The surface this binder covered was made of a short helix, a strand running beside it, and the loops next to them. It belonged to a (2Fe-2S) ferredoxin domain-containing protein from a Bacillota bacterium, and the binder, an 86-residue miniprotein, met it mainly with one face of a beta sheet.

Target sequence: MTSIYVCIGSGCHLKGSYQIIDKLKKLLASTETPGEIKLAASFCQGCCTEGVVVKINDELIKNVSPDNITAIFEEKVLKRA

Starting binder sequence: PHHRVMKMIVRSKEAERVALRLADEIVREMGSPNVTVEHQIRNDGDRFEAAFLIEDDNGNFALYYIEGFRIKGTDYLELTVELMQN

Backbone model:
């Protein structure tokens, strides 16, 4: 099982997180994955900068956006050993 | 997606119950028989946070975020409630 937590917050951060979750849900619906995927929202992890933080299992990934989430999904979820 | 923001004042001990009640209202608004709720709630006495991902079985979802800060010298929190949904 792979867990994906998208950090959410207020204002513009919430909009960015919404767009990221929307893309992730579409990717999960259209892609055969190497196991069960849990997608959830979480609090800010204290690493808030100009981007959204996403946690995949134990790895924190900073500066996530709607523009790069697909590549992150392919690398961290689909291509995992 | 639609973004709604509201503010409210609640007693600190009631904040979690209020957050859960508001989530139940969002579930009813979605109108689907199969709605799932994932959430986290954190309260350290001076700051309250809650984050919800609420999903139906048709790909629709809502993000619901609450942040609250203690009003100095009182048992009350001022909550800012934000909802984003399609």
């Amino acid at each position: 099982m792979t867990s994906i937590y998208v950090c959410i917050g207020s204002g513009c951060h919430l909009k960015g997180s919404y767009q990221i979750i929307d893309k992730l849900k579409k990717l999960l619906a259209s892609t055969e994955t190497p196991g069960e995927i849990k997608l959830a929202a979480s609090f800010c992890q204290g690493c808030c900068t100009e981007g959204v933080v996403v946690k995949i299992n134990d790895e924190l990934i900073k500066n996530v956006s709607p523009d790069n989430i697909t590549a992150i999904f392919e690398e961290k979820v689909l291509k995992r050993a | 997606p639609h973004h709604r923001v509201m503010k409210m004042i609640v007693r600190s001990k009631e904040a979690e119950r209020v957050a859960l009640r508001l989530a139940d209202e969002i579930v009813r608004e979605m109108g689907s028989p199969n709605v799932t709720v994932e959430h986290q709630i954190r309260n350290d006495g001076d700051r309250f946070e809650a984050a919800f991902l609420i999903e139906d079985d048709n790909g629709n979802f809502a993000l619901y975020y609450i942040e609250g800060f203690r009003i100095k010298g009182t048992d009350y929190l001022e909550l800012t409630v934000e909802l984003m949904q399609n």

On the target, the helix presented L14, K15, S17, Y18, I21, D22 and K25, the strand ran from K38 to S42, and the loops supplied I8 through G11, along with F43 and C44. All structures and binding effects here came from computer models, and none was measured. Each mutant was built on, and compared with, the best design up to that point, called the parent. Substitutions always refer to the binder.

The first mutant combined F61E and E82Y. F61 had rested against target Y18, I21, D22 and K25, while E82 had hydrogen-bonded to the backbone of target G11. In simulations of the complex, this mutant was predicted to bind far less favorably than the parent. E61 formed a salt bridge with target K25 and a hydrogen bond to Y18, but it left I21 and put a negative charge near D22. Y82 touched target G11 and L14 without the hydrogen bond. The new polar contacts may have been poor compensation for the lost hydrophobic cover.

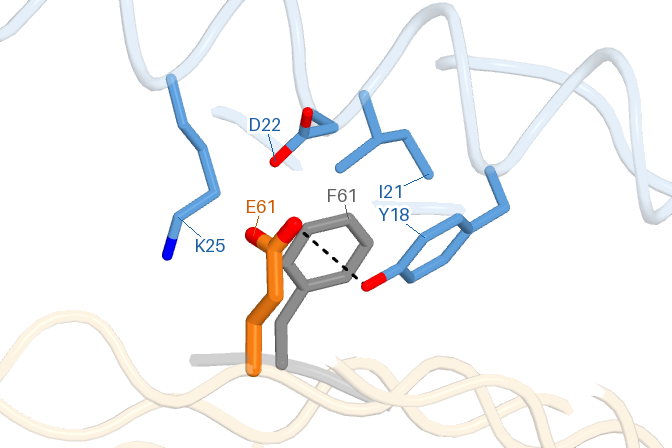
F61E beside target Y18, I21, D22 and K25, with the old side chain in gray, the new one in orange and target residues in blue. Dashes in these pictures mark polar contacts in a single prediction; a bond that most other predictions lack is treated as absent in the text.

Next came A50F, at a position that only grazed target F43, and E82R, at the hydrogen bond to target G11. Predicted affinity was lower than the parent's. F50 gained no real contact despite its size, and R82 lay against target G11 and L14. Arginine's side chain cannot accept a hydrogen bond as glutamate's does, which may have contributed.

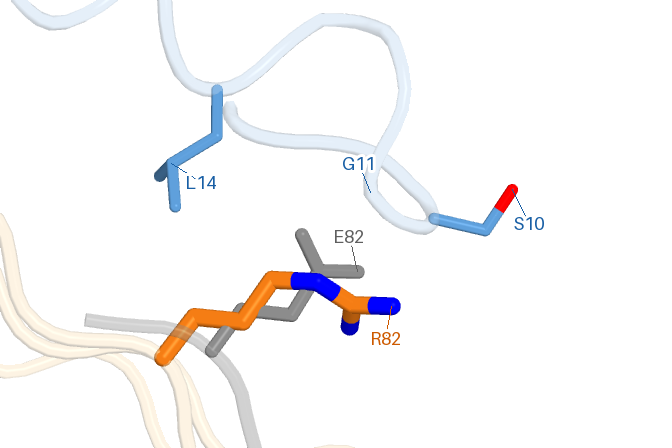
E82R with target S10, G11 and L14.

E49K, L53R and Q85F were tried together. E49 had leaned on target F43, L53 had covered L39 and A40, and Q85 had brushed Y18. Under these substitutions, predicted affinity fell sharply. The modelling gave no reliable arrangement of the complex, so new contacts could not be read. Putting a charged arginine against the target's nonpolar strand residues was one plausible cause.

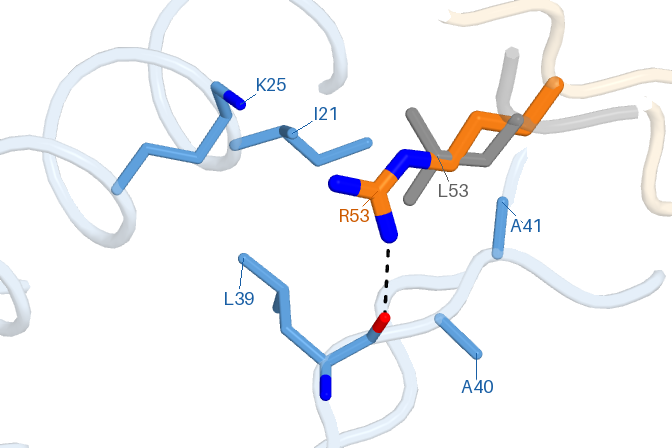
L53R with target I21, K25, L39, A40 and A41.

P1I changed the binder's first residue, which touched target Y18, and E82H replaced the partner of target G11. In simulations, the mutant's computed binding was about as favorable as that of the parent, which stayed in place. I1 reached target K15 as well as Y18, and H82 touched L14 but lost the hydrogen bond. Binder F61 also gained a backbone hydrogen bond to target Y18. Either these changes mattered little or they offset each other.

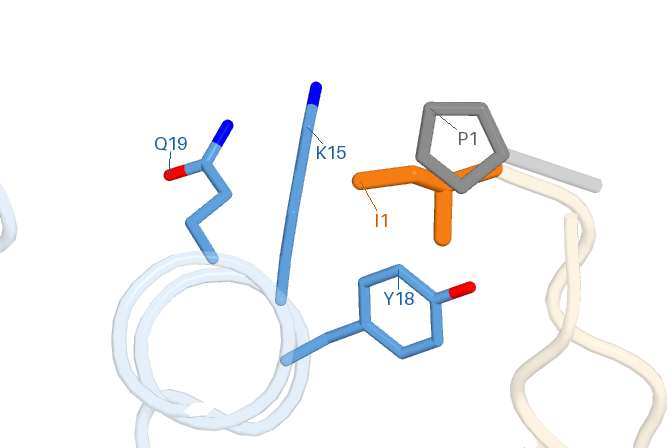
P1I with target K15, Y18 and Q19.

E55F and F61L altered neighboring strands. E55 had formed a salt bridge with target K25, and F61 had covered Y18, I21, D22 and K25. The mutant's affinity came out higher in the prediction, and it became the parent. F55 lay against target K25, whose long carbon chain can make a good partner for a ring, and L61 kept all of phenylalanine's partners. Binder L53 now reached target I21, and binder D56 made a backbone hydrogen bond to K25. Together, the substitutions may have let the sheet settle more closely against the helix.

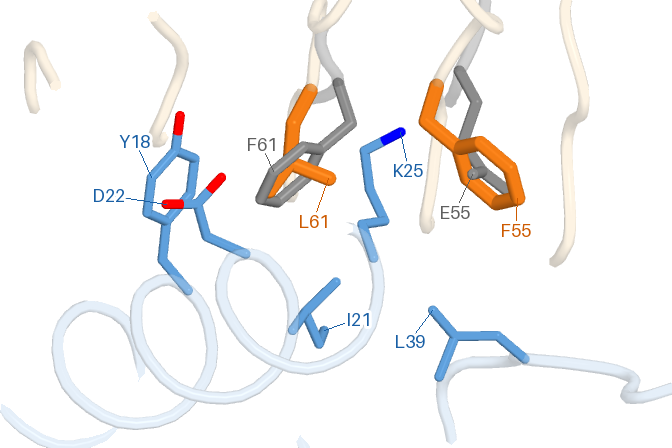
F61L and E55F with target Y18, I21, D22, K25 and L39.

A51E was then paired with F55Y. A51 had sat against target I8 and F43, and F55 against K25. With this pair, computed affinity dropped steeply. Both new residues kept those partners, but binder Y65 lost target I8, and binder E38 lost a salt bridge that the parent made with target K38. A carboxylate between hydrophobic side chains is costly to strip of water, making A51E the likelier culprit, though it was not tested alone.

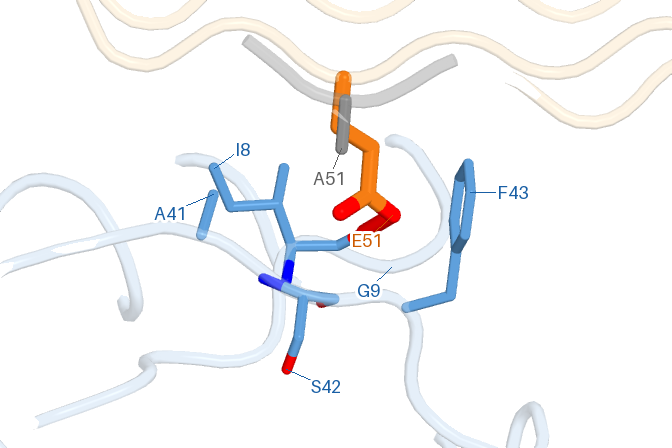
A51E with target I8, G9, A41, S42 and F43.

Q40H and Y65E addressed the target's loops. Q40 had touched target S42 and F43 and hydrogen-bonded to the F43 backbone, while Y65 had covered I8, G9 and S10. The simulated complex was less favorable than the parent's. H40 kept its neighbors without the hydrogen bond. E65 gained a hydrogen bond to the backbone of target G9 but lost S10, and probably could not replace the broad surface of the tyrosine ring.

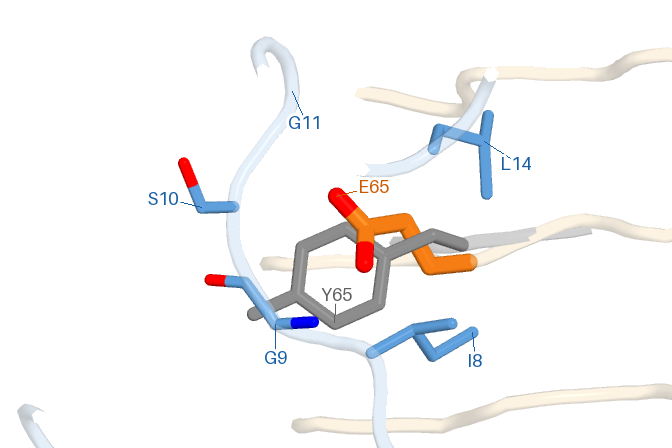
Y65E with target I8, G9, S10, G11 and L14.

A51E returned alongside L53K. A51 had faced target I8 and F43, and L53 had faced I21, L39 and A40. Predicted affinity was far below the parent's, and the binder could not be placed with any certainty. Both substitutions put charge into a hydrophobic stretch of the interface, which likely made it expensive to bury.

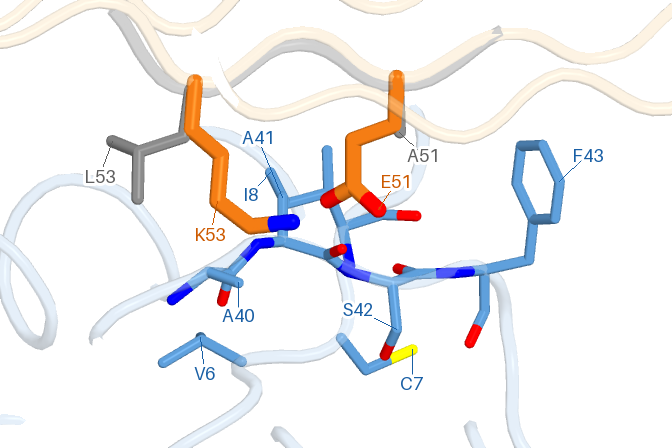
L53K and A51E, laid onto the parent's pose, with target I8, A40, A41, S42 and F43 among the residues drawn.

L61W and E82Y introduced large rings. L61 had touched target Y18, I21, D22 and K25, and E82 now touched S10 as well as bonding to G11. Under this pair, modelled affinity went down a long way. W61 kept leucine's partners, but binder F55 and D56 both lost their hold on target K25, suggesting that tryptophan crowded its neighbors. Y82 again exchanged the hydrogen bond for contact with target G11 and L14.

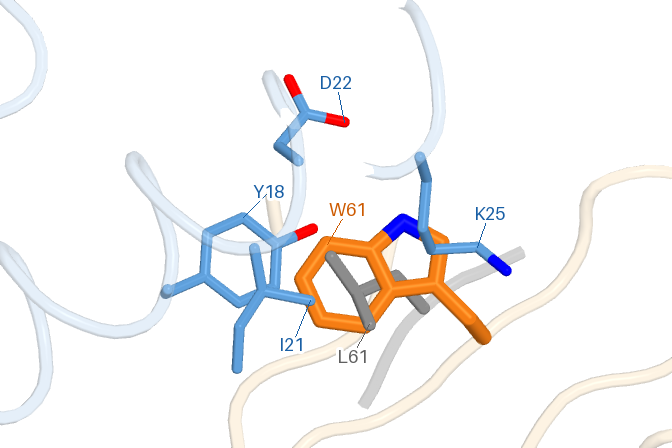
L61W with target Y18, I21, D22 and K25.

Another mutant carried A51N, D56H and L63Q. A51 had touched target I8 and F43, D56 had made the backbone hydrogen bond to K25, and L63 had nestled among I8, L14, S17, Y18 and I21. In simulations it was predicted to bind much less favorably than the parent, with no dependable binding geometry. The amides at 51 and 63 may have been stranded among nonpolar groups, since even an uncharged polar side chain needs hydrogen-bond partners when buried.

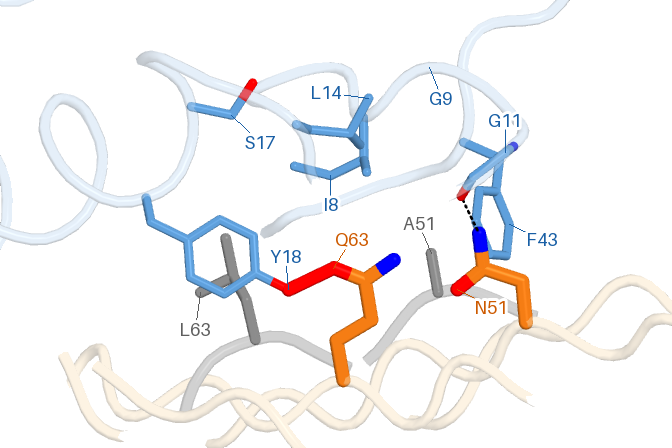
L63Q and A51N with target I8, G9, G11, L14, S17, Y18 and F43.

I26V, P33E and Q40V followed. I26 and P33 had no consistent contact with the target, whereas Q40 had touched target S42 and F43 and bonded to the F43 backbone. Affinity was predicted to be higher, and all three substitutions were carried forward. V40 kept both neighbors without the hydrogen bond, V26 and E33 stayed clear of the target, and binder E38 lost its salt bridge to target K38. Valine favors strands and may have suited the ring of F43, although the distant substitutions could also have contributed.

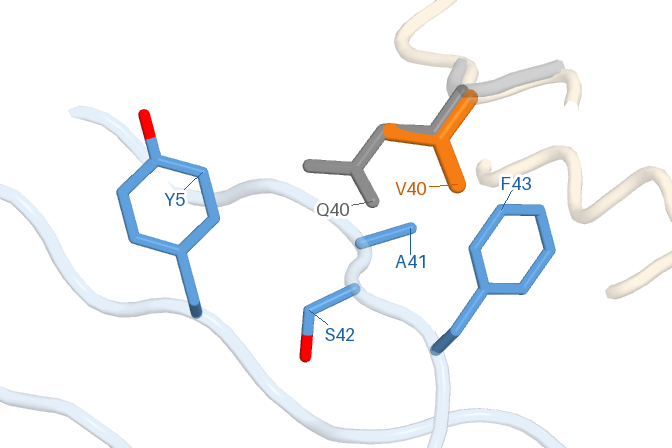
Q40V with target Y5, A41, S42 and F43.

L61S and E82N shortened the side chains facing the target helix and the target's S10 and G11, respectively. With these substitutions, expected affinity went down. S61 hydrogen-bonded to target D22 and, through the backbone, to Y18, but it no longer reached I21 or K25. N82 touched only target L14. Contacts shifted across the sheet too, with binder A51 leaving target I8 and L53 leaving L39. Serine was probably too small to fill leucine's place.

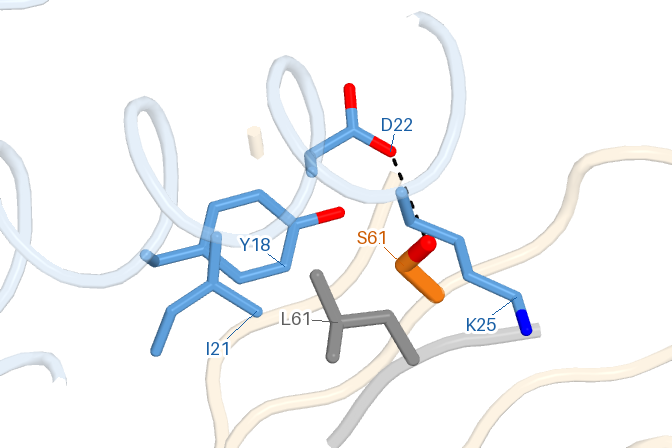
L61S with target Y18, I21, D22 and K25.

H39Y and Y64L changed strand residues that had made no lasting contact with the target. In simulations, this mutant was predicted to bind more favorably than the parent, and so replaced it. Neither new residue engaged the target, although the salt bridge from binder E38 to target K38 returned. The contacts explained little here. Both positions lay next to interface residues, so an indirect effect on the sheet was possible.

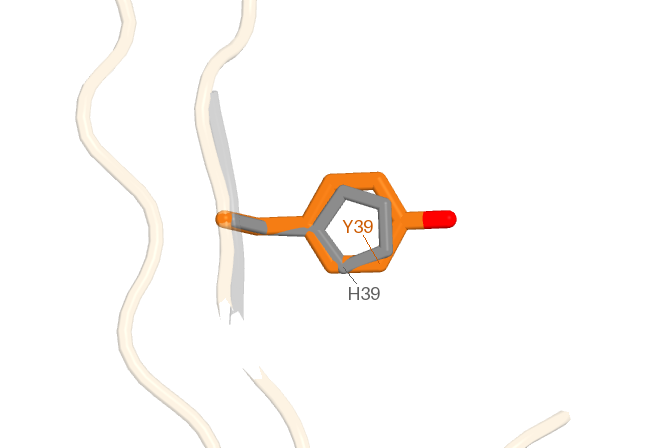
H39Y, with no target residue close enough to be drawn.

R42K was combined with E82R. R42 had lain against target F43, and E82 had touched S10 and bonded to G11. Computed affinity was lower than the parent's. K42 still met target F43, while R82 touched G11 but lost both S10 and the hydrogen bond. This echoed the earlier E82R mutant, though lysine might also have been a poorer partner for the ring than arginine's flat tip.

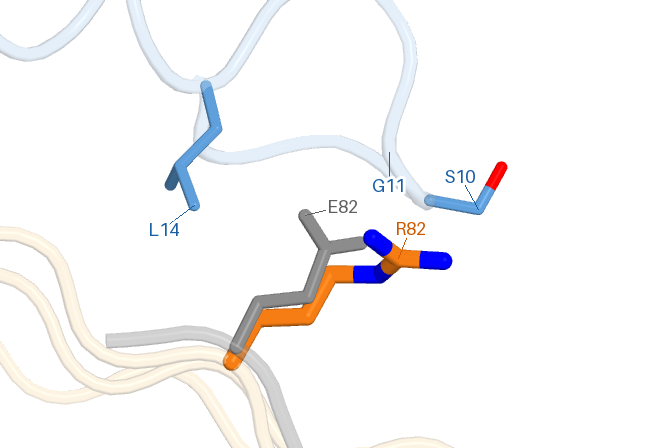
E82R with target S10, G11 and L14.

V40E, F55M and L61F came as a set. V40 had touched target S42 and F43, F55 had touched K25, and L61 had covered Y18, I21, D22 and K25. Under the three, predicted affinity fell markedly. E40 added a hydrogen bond to target S42 but brought charge beside F43. F61 kept leucine's partners, yet M55 only skimmed target K25 and L39, and binder D56 lost its bond to K25. A looser fit around that lysine may have been part of the cost.

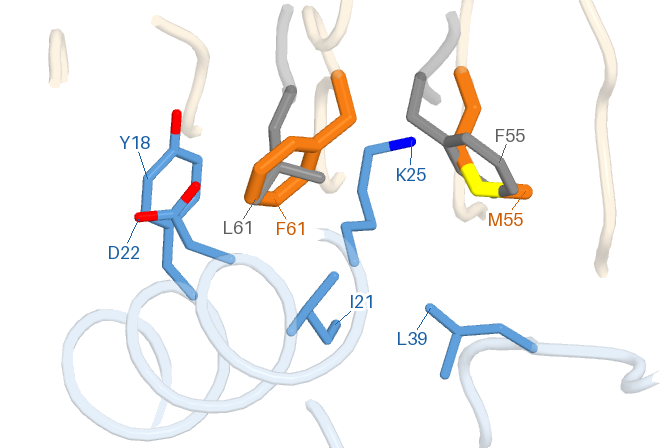
L61F and F55M with target Y18, I21, D22, K25 and L39.

E38I and Y65F each removed a polar group. E38 had paired with target K38 and touched A40, and Y65 had covered I8, G9 and S10. The modelled mutant bound far less favorably than the parent. I38 kept only target A40, and F65 traded S10 for L14. Binder D56 and L61 also lost target K25, and E82 lost S10. An earlier mutant had gained predicted affinity while losing the same salt bridge, so that loss alone seemed an incomplete explanation.

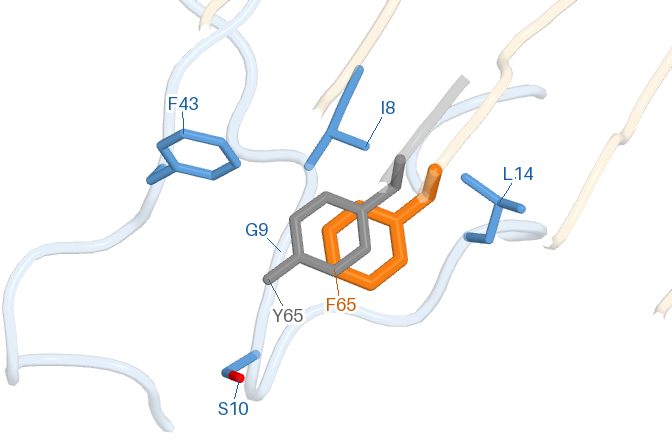
Y65F with target I8, G9, S10, L14 and F43.

A50L was tried with F55M. A50 had been at the fringe of target F43, and F55 had rested on K25. Predicted affinity was much lower than the parent's. L50 remained marginal and M55 still touched target K25, but binder L61 lost K25, E82 lost S10, and the E38 salt bridge disappeared. Flexible methionine may have supported this region less well than a rigid ring, or the larger residue at 50 may have disturbed the binder's own packing.

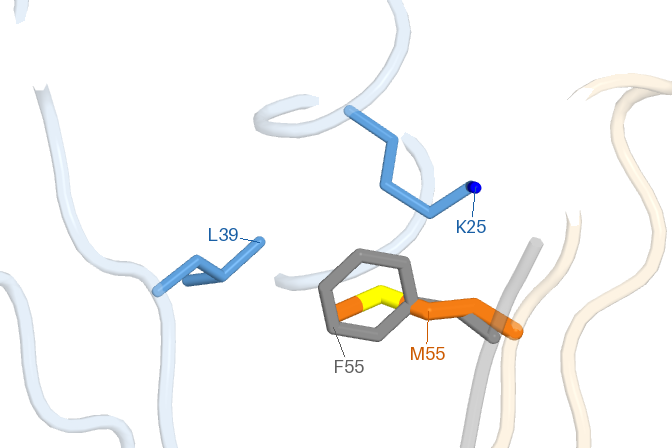
F55M with target K25 and L39.

F52L, Y65S and E82N all made side chains smaller. F52 had grazed target I8, Y65 had covered I8, G9 and S10, and E82 had engaged S10 and G11. With these substitutions, computed affinity declined. All three new residues made only glancing contact, and binder L61 lost target K25. The shorter side chains at 65 and 82 probably left the target's glycine-rich loop poorly covered.

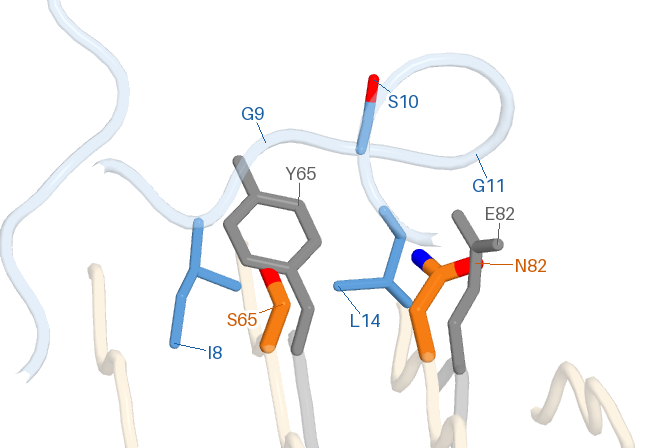
Y65S and E82N with target I8, G9, S10, G11 and L14.

V40M was paired with Q85P. V40 had touched target S42 and F43, and Q85 had only brushed Y18. In simulations, the mutant's computed binding was far less favorable than the parent's. M40 and P85 kept much the same contacts, but binder N86 lost its backbone hydrogen bond to target Y18, L61 lost K25, and E82 lost S10. Proline lacks the backbone NH used in strand pairing and may have distorted the end of the sheet, although the methionine could not be ruled out.

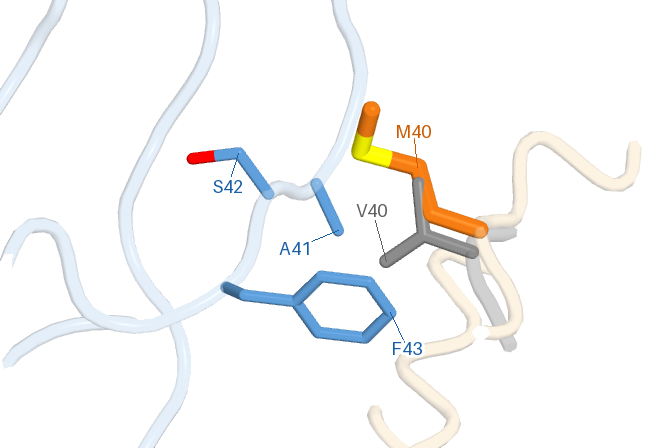
V40M with target A41, S42 and F43.

The best design overall was therefore the H39Y and Y64L mutant, which had inherited E55F, F61L, I26V, P33E and Q40V. It was predicted to bind far more favorably than the starting design, with a confidently modelled interface.

Final binder sequence: PHHRVMKMIVRSKEAERVALRLADEVVREMGSENVTVEYVIRNDGDRFEAAFLIFDDNGNLALLYIEGFRIKGTDYLELTVELMQN

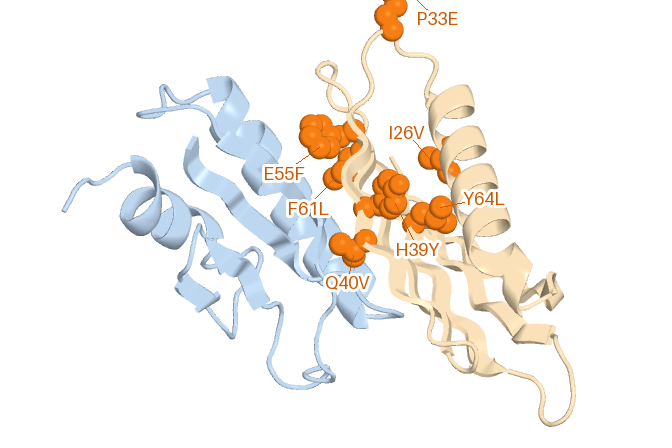
The whole final complex, with the target in pale blue, the binder in pale orange and side chains that differ from the start as orange spheres.

For this target, the predictions favored a hydrophobic center on the binder's sheet: a small A51 against target I8 and F43, L53 against I21, L39 and A40, and L63 between I8 and the helix. Along the target helix they favored medium-sized L61 together with aromatic F55 beside K25, while binder M84 covered target L14, K15 and Y18. Around target F43, they favored compact V40, with binder R42 and E49 retained.

The favored design also kept polar groups at its edges. Binder Y65 and E82 covered the target's loop from I8 to G11, E38 paired with target K38, and D56 and N86 made backbone hydrogen bonds to target K25 and Y18. Of the replacements for E82, only histidine appeared in a mutant that held its predicted affinity.

Because substitutions always came in groups, the warnings are inferences. The predictions disfavored mutants with charged or polar side chains at 51, 53, 61 or 63, large rings at 61, methionine or tyrosine in place of F55, extra bulk at 50, any tested replacement of Y65, or proline at 85. A new hydrogen bond or salt bridge did not rescue predicted binding when hydrophobic cover was lost along with it.